# Antibody Fv swaps against Cas2

The target is the CRISPR-associated endoribonuclease Cas2 from Myxococcota.

Target sequence: MPEPRHWHLVVYDVSEPKALRKVHKVLSAWGKPVQYSVFRVRGTARELARLRFELTGLIAPTDRLMVIRLCPDCATRVTVQGNDLTPLDLEPPPFRIV

Starting Fv, numbered sequentially along each chain: VH: EVQLQQSGPELVQPGASVKISCKTSGYTSKPYRMHWVKQSHGKSLEWIGGILPEDGYTSYKQSFKDKATLTVDKSSSTAYMELNSLTSEDSAVYYCATNAFAYWGQGTLVTVSA VL: DILLTQSPAILSVSPGERVSFSCRASQSVGEFLHWFQQRINGSPRLLIEYATILASGIPSRFSGSGSGTDFTLTINSVESEDIADYYCQQWGSDTSTFGSGTKLEIK

Predicted complex (target, then binder):
Amino acid sequence: MPEPRHWHLVVYDVSEPKALRKVHKVLSAWGKPVQYSVFRVRGTARELARLRFELTGLIAPTDRLMVIRLCPDCATRVTVQGNDLTPLDLEPPPFRIV
Amino acid sequence: EVQLQQSGPELVQPGASVKISCKTSGYTSKPYRMHWVKQSHGKSLEWIGGILPEDGYTSYKQSFKDKATLTVDKSSSTAYMELNSLTSEDSAVYYCATNAFAYWGQGTLVTVSA
Amino acid sequence: DILLTQSPAILSVSPGERVSFSCRASQSVGEFLHWFQQRINGSPRLLIEYATILASGIPSRFSGSGSGTDFTLTINSVESEDIADYYCQQWGSDTSTFGSGTKLEIK
């Protein structure tokens, strides 16, 4: 079975406009925006380490990057409001015997 | 699984240029930079620079900015590094690497003959 | 530029022994330090990401520790296939450097 997967919030503050666009482009391949400078990303610890590496190479020393891993209980308790926002659902099992 | 296949060994004259290739095969769904690394005989590894294949954005170690040029051809999934104005100090094995250095090519030996 | 100093240059141990590799950074790199193995005539192989995270497919006898300026790679019980050079690498804000390497020999 694969490594455990968790929801993460990726929060960033990037000053340089070219760098900001690249960070957003990379994060768009990994997850979905929640709001300006905040993405939701589902992945394993290794996948998030690789994402952090890619983002770190795009930002300056004065920029900020925060990655918050949510435990499953915490993820299910996140409430959302807004047209395009959905709850942070845990992945269903790949198949089910009924 | 990602595999990186580099072009074969090069024997070149001082003052010439060389262009080495790194072809990616296998599945990748995420945008990862392609990095290039130099290793002179009996010495440590030196990062040269990296390129994001999606839009060609490049970054270089300062000491390589006038030596190396990184490019990509997305249609063939091939990255290139061109080294110009070769001297004996450029004789080395050159590697490509991607996915935050999780995957490496087999290396390309460049020998600059006196 | 951030200098990575690896010591000692050569480690010589017997099979089954625990061995530790040291990497010291000239200034803090936080947890942004990776470890690589390179066997003779081979390409570098990623062992440890971000000081402590074991890379995919790497045996559990390998582990990493440290943060800031002092980092350690440990092989809990050395095997003959572990004969190689070992490098640390930092990825700071906009630069990357590798250490000078430590050669592991088996007695």

All structures and effects described here are computed predictions, with no binding measurements behind them.

## Mutant 1: VH N99I

VH N99I, in CDR-H3, is expected to enhance affinity. Asparagine only grazes target R50, whereas isoleucine rests against it, probably suiting the nonpolar stretch of the arginine side chain. The salt bridge from framework residue VL E49 moves from target R50 to R46. This mutant becomes the baseline.

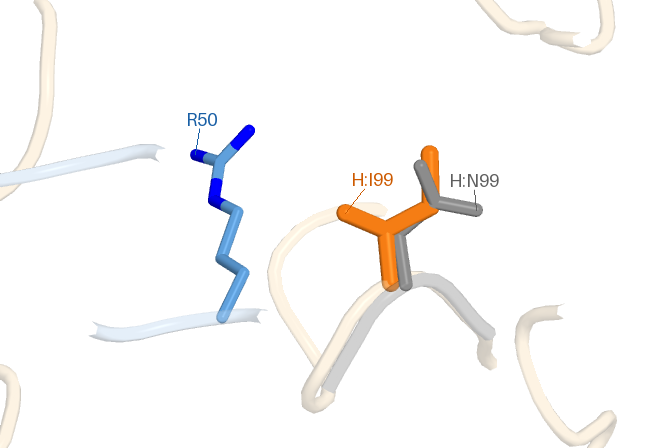
VH N99I beside target R50, with the old side chain gray, the new one orange and target residues blue. Dashes in these pictures mark polar contacts in a single prediction; the text goes by what most predictions agree on, which may be fewer bonds.

## Mutant 2: VH Y57K, VL Y50F and VL D94E

With VH Y57K, VL Y50F and VL D94E together, the modelled interaction gets weaker. VH K57 gives up the tyrosine's contact with target K22. VL F50 still meets target R52 and F53 but, lacking a hydroxyl, loses the hydrogen bonds to the A49 and F53 backbone. VL E94 gains a salt bridge to target K22 and a backbone hydrogen bond to G57, apparently too little to compensate. The baseline stays.

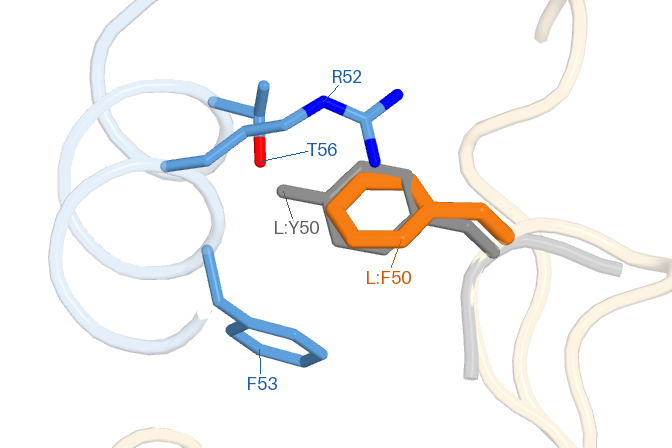
VL Y50F with target R52, F53 and T56, the old binder laid onto the new pose.

## Mutant 3: VH P31L

VH P31L is expected to reduce affinity sharply. In CDR-H1, proline sits against V26 and A29 of a target helix; with leucine, the complex has no reliable placement. The compact ring may both fit this small hydrophobic patch and hold the loop in shape, so it stays.

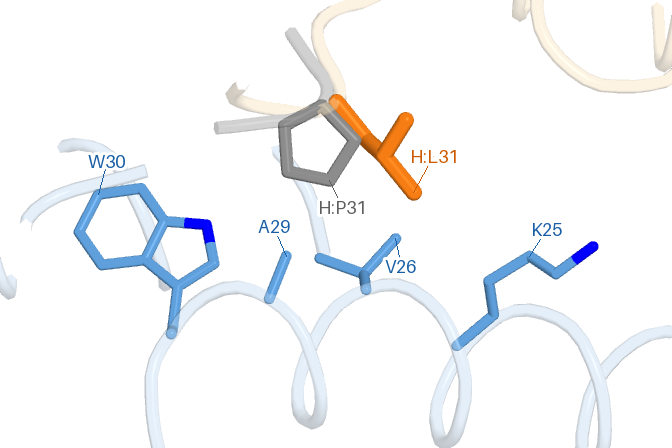
VH P31L near target K25, V26, A29 and W30.

## Mutant 4: VH E54D

The modelled interaction is essentially unchanged by VH E54D in CDR-H2. Either acid only brushes target K25. VH D55 gains a salt bridge to that lysine, while VH R33 loses its close packing with target E54. The swap is not kept.

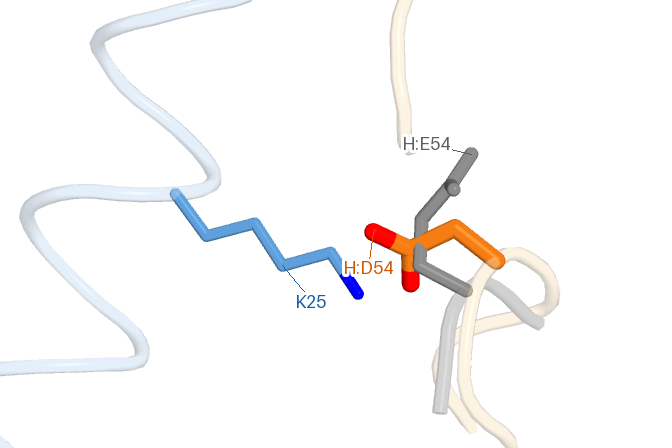
VH E54D beside target K25.

## Mutant 5: VH E54Q

VH E54Q also leaves expected affinity about level. Glutamine lies more closely against target K25, suggesting that a charge is optional here. Elsewhere, VL E49 bridges to target R50 and VL S93 hydrogen-bonds to the target I59 backbone, but VH R33 loses its salt bridge to target E54. The baseline holds.

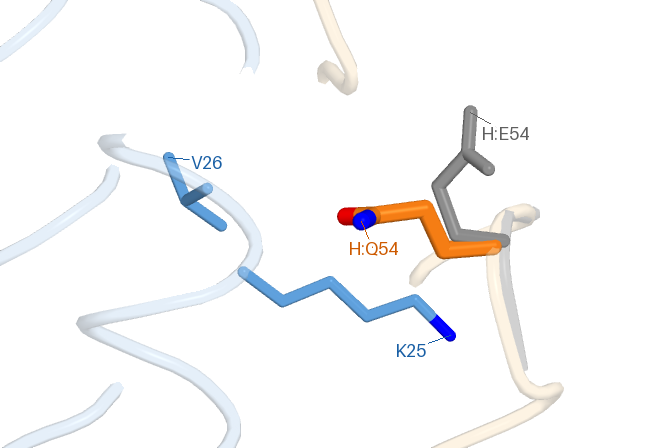
VH E54Q with target K25 and V26.

## Mutant 6: VH R33Y

Under VH R33Y, the modelled interaction gets much weaker. This CDR-H1 arginine forms a salt bridge with target E54 and hydrogen-bonds to the backbone of F53, E54 and G57. The tyrosine mutant has no dependable binding geometry, plausibly because the ring cannot reproduce arginine's charge and spread of hydrogen-bond donors. Arginine stays.

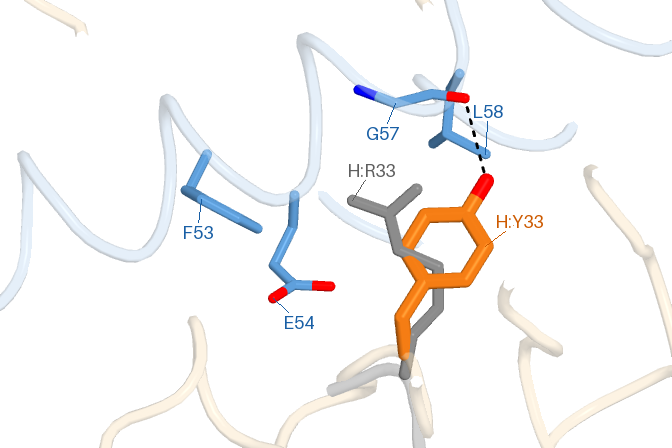
VH R33Y among target F53, E54, G57 and L58.

## Mutant 7: VH P31T, VH Y57N and VH A100T

Combining VH P31T, Y57N and A100T is expected to reduce affinity greatly. The original residues contact target V26 and A29, K22, and F53, respectively, and the mutant cannot be placed with confidence. Losing proline is a suspect, given VH P31L, but the effects cannot be separated. None is kept.

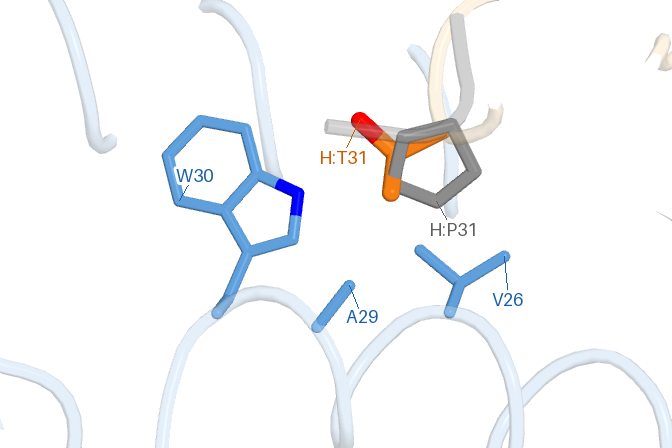
VH P31T with target V26, A29 and W30, the mutant laid onto the earlier design's pose.

## Mutant 8: VL E31D, VL I53L and VL S93G

The modelled interaction gets stronger with VL E31D, I53L and S93G. In CDR-L1, aspartate preserves the salt bridge to target R52. In CDR-L2, leucine lightly meets target A45, R46 and A49, where isoleucine had no lasting contact. In CDR-L3, glycine trades serine's contact with target P61 for a faint approach to T56, G57 and I59. VL E49 also regains its bridge to target R50. No one swap can take the credit, and all three enter the baseline.

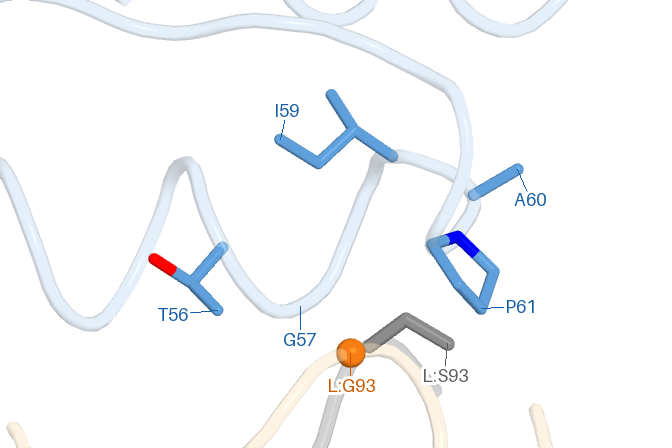
VL S93G near target T56, G57, I59, A60 and P61.

## Mutant 9: VH E54D

On the new baseline, VH E54D again makes little difference to expected affinity. Glutamate now lies against target K25 and forms a salt bridge with it. The shorter aspartate keeps the bridge without the packing, so length seems to matter little. Glutamate remains.

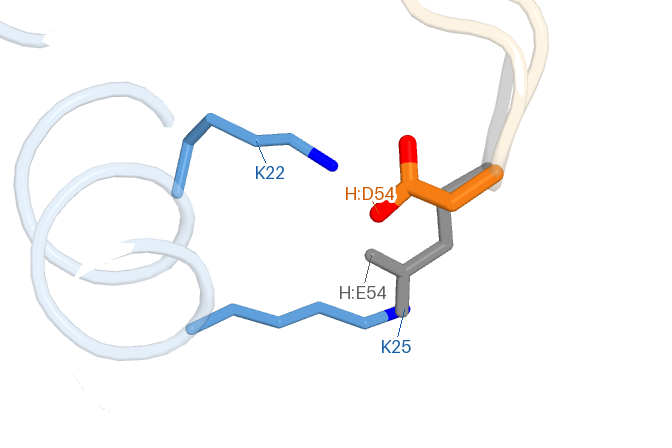
VH E54D with target K22 and K25.

## Mutant 10: VH T28S, VH Y32N and VL F32Y

Together, VH T28S, VH Y32N and VL F32Y are expected to reduce affinity. VH position 28 has no persistent target contact either way, and VL Y32 meets target T56 as phenylalanine did. VH Y32, however, spans target W30, R50 and E54, while asparagine only skims E54. VH R33 also loses its hydrogen bond to target G57. The missing VH ring is the likeliest cause, though it is not isolated. The baseline stands.

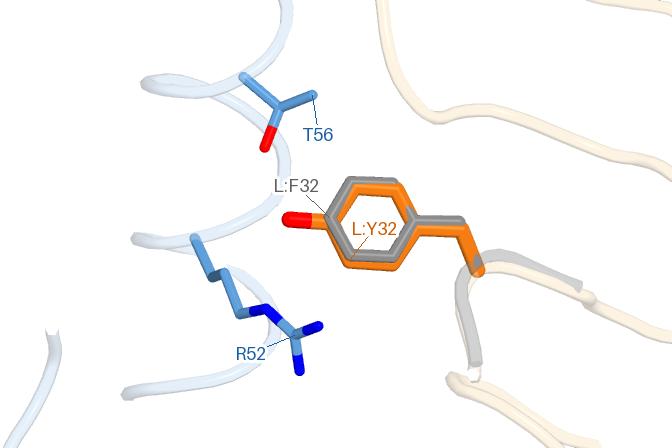
VL F32Y beside target R52 and T56.

## Mutant 11: VH D55N

VH D55N makes the modelled interaction weaker. The CDR-H2 aspartate forms a salt bridge with target K22, which the similarly sized but neutral asparagine hardly reaches. Charge therefore appears to matter more here than at VH position 54. Aspartate is retained.

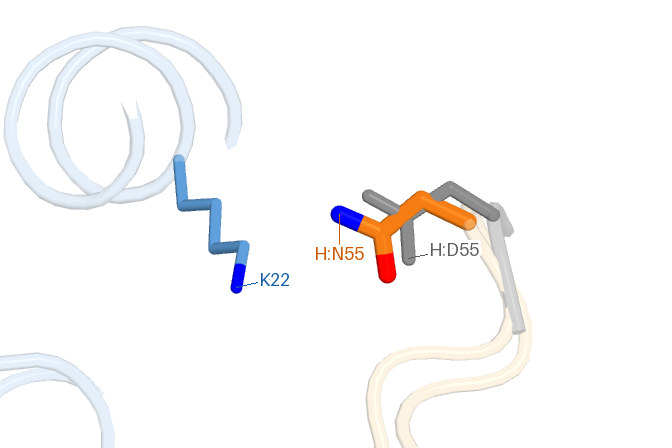
VH D55N beside target K22.

## Mutant 12: VH T28F

Expected affinity hardly moves with VH T28F. Neither side chain holds a contact with the target, so the added CDR-H1 ring seems to have nothing to work with. The swap is dropped.

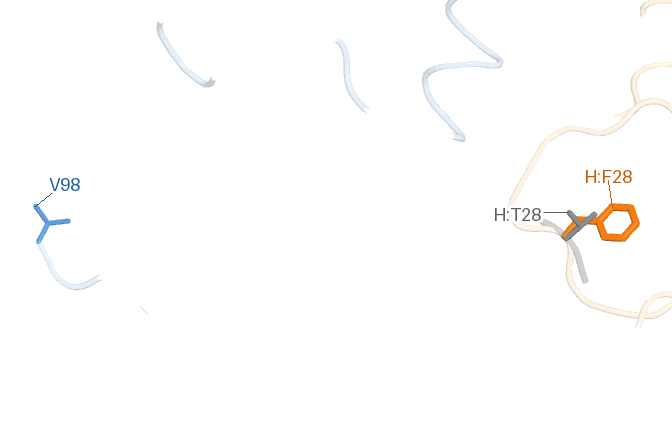
VH T28F with target V98.

## Mutant 13: VL L53E

With VL L53E, the modelled interaction gets far weaker. Leucine lightly borders target A45, R46 and A49, and glutamate leaves the binding arrangement uncertain. Despite the nearby arginine, a charge may be costly beside these alanines, although such light contacts do not fully explain so large an effect. Leucine stays.

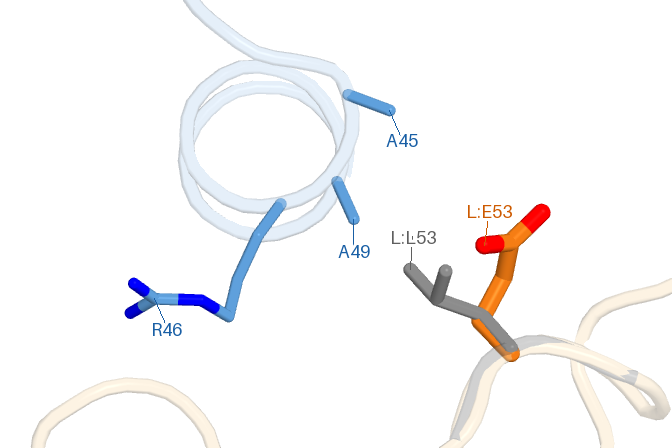
VL L53E near target A45, R46 and A49, the mutant laid onto the earlier design's pose.

## Mutant 14: VH Y32N, VH A100M and VL F32N

The set VH Y32N, VH A100M and VL F32N is expected to reduce affinity. VH M100 keeps alanine's contact with target F53 and adds A49. But VH N32 again loses target W30 and R50, VL N32 leaves T56 and only grazes R52, and VL H34 parts from F53. Removing both aromatic rings probably outweighs anything methionine adds. The baseline is unchanged.

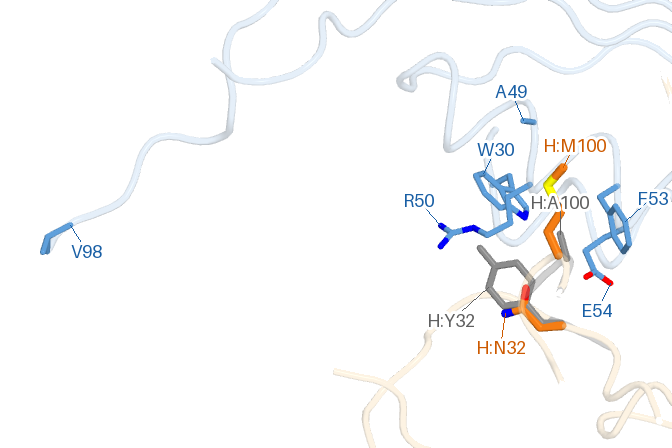
VH A100M and VH Y32N with target W30, A49, R50, F53, E54 and V98.

## Mutant 15: VH L52F

VH L52F is expected to enhance affinity greatly. In CDR-H2, leucine makes no lasting target contact, while phenylalanine reaches target K22, V26 and L58, apparently filling a mostly nonpolar space between helices. Around it, VH E54 switches its salt bridge from target K25 to K22, VH D55 adds one to K25, and VH Y57 reaches K18. VH R33 loses its hydrogen bond to target G57. This mutant becomes the baseline.

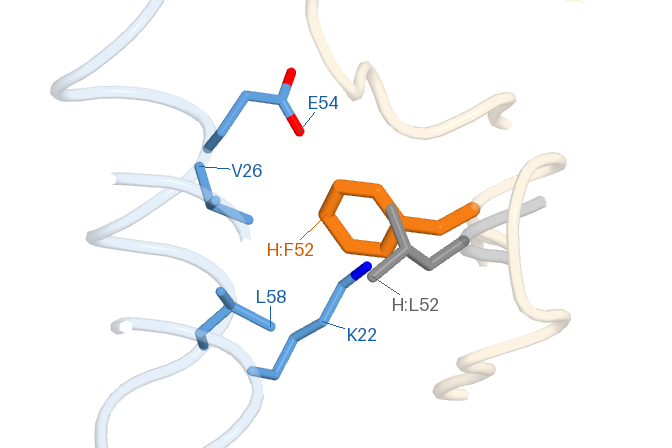
VH L52F among target K22, V26, E54 and L58.

## Mutant 16: VH R33W

The modelled interaction gets much weaker with VH R33W. Tryptophan keeps the backbone hydrogen bonds involving target E54 and lies against E54, G57 and L58, but cannot form the salt bridge. VH F52 also loses target K22 and L58, and VH Y32 loses R50. Because the bridge disappears harmlessly in mutant 5, crowding by a rigid ring may matter as well as charge, which would also fit VH R33Y. The swap is rejected.

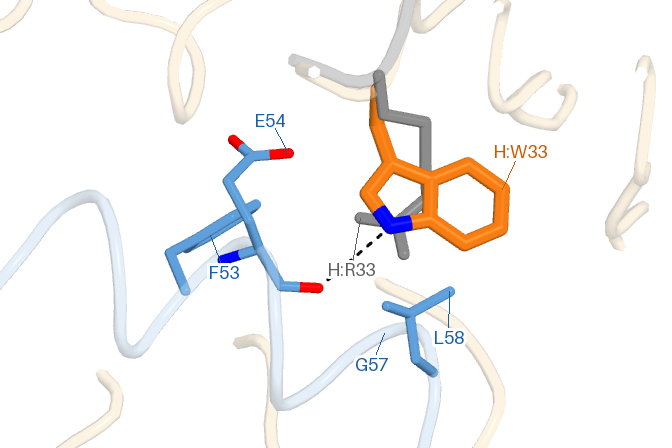
VH R33W among target F53, E54, G57 and L58.

## Mutant 17: VL D94G

VL D94G has no clear effect on expected affinity. The CDR-L3 aspartate makes only glancing contact with target G57 and I59, and glycine does the same while also brushing T56. This side chain seems to contribute little, and the baseline is kept.

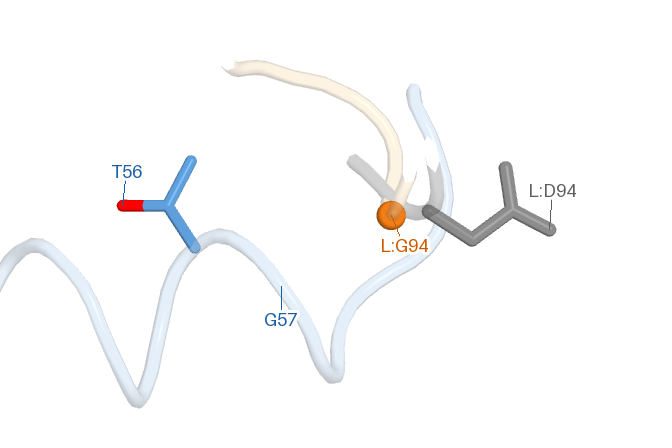
VL D94G near target T56 and G57.

## The final design and what the target favors

The best design is mutant 15, carrying VH N99I and L52F with VL E31D, I53L and S93G. Its modelled interaction is much stronger than that of the starting Fv, and its interface is predicted with confidence.

Final sequence: VH: EVQLQQSGPELVQPGASVKISCKTSGYTSKPYRMHWVKQSHGKSLEWIGGIFPEDGYTSYKQSFKDKATLTVDKSSSTAYMELNSLTSEDSAVYYCATIAFAYWGQGTLVTVSA VL: DILLTQSPAILSVSPGERVSFSCRASQSVGDFLHWFQQRINGSPRLLIEYATLLASGIPSRFSGSGSGTDFTLTINSVESEDIADYYCQQWGGDTSTFGSGTKLEIK

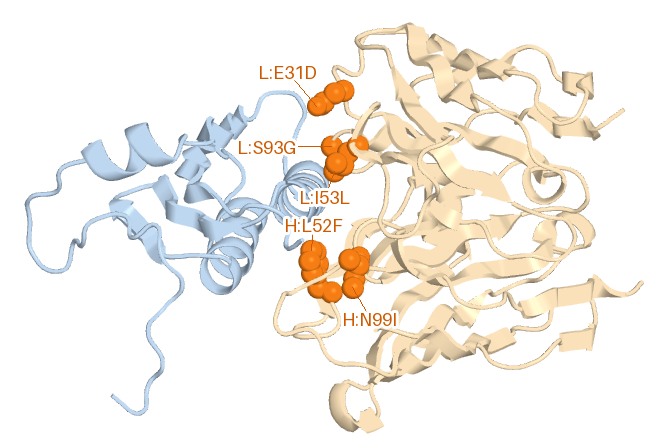
The final complex, with the target pale blue, the binder pale orange and side chains that differ from the start as orange spheres.

The predictions favor nonpolar cover for this mainly helical surface: phenylalanine at VH 52 against target K22, V26 and L58, isoleucine at VH 99 along R50, and compact proline at VH 31 against V26 and A29. Target F53 is surrounded by VH A100, VH F101, VL H34 and VL W91, a group never varied one residue at a time. Combined mutants also suggest keeping the aromatic rings of VH Y32, VH Y57 and VL F32, and the backbone-binding hydroxyl of VL Y50.

Charge is favored at particular spots: arginine at VH 33 facing target E54, and aspartate at VH 55 facing K22 and K25. An acid at VL 31 pairs with target R52. VH 28, VH 54 and VL 94 tolerate the single swaps tried.

The predictions argue against aromatic replacements for VH R33, replacing VH P31, neutralizing VH D55, and putting glutamate in place of the nonpolar residue at VL 53.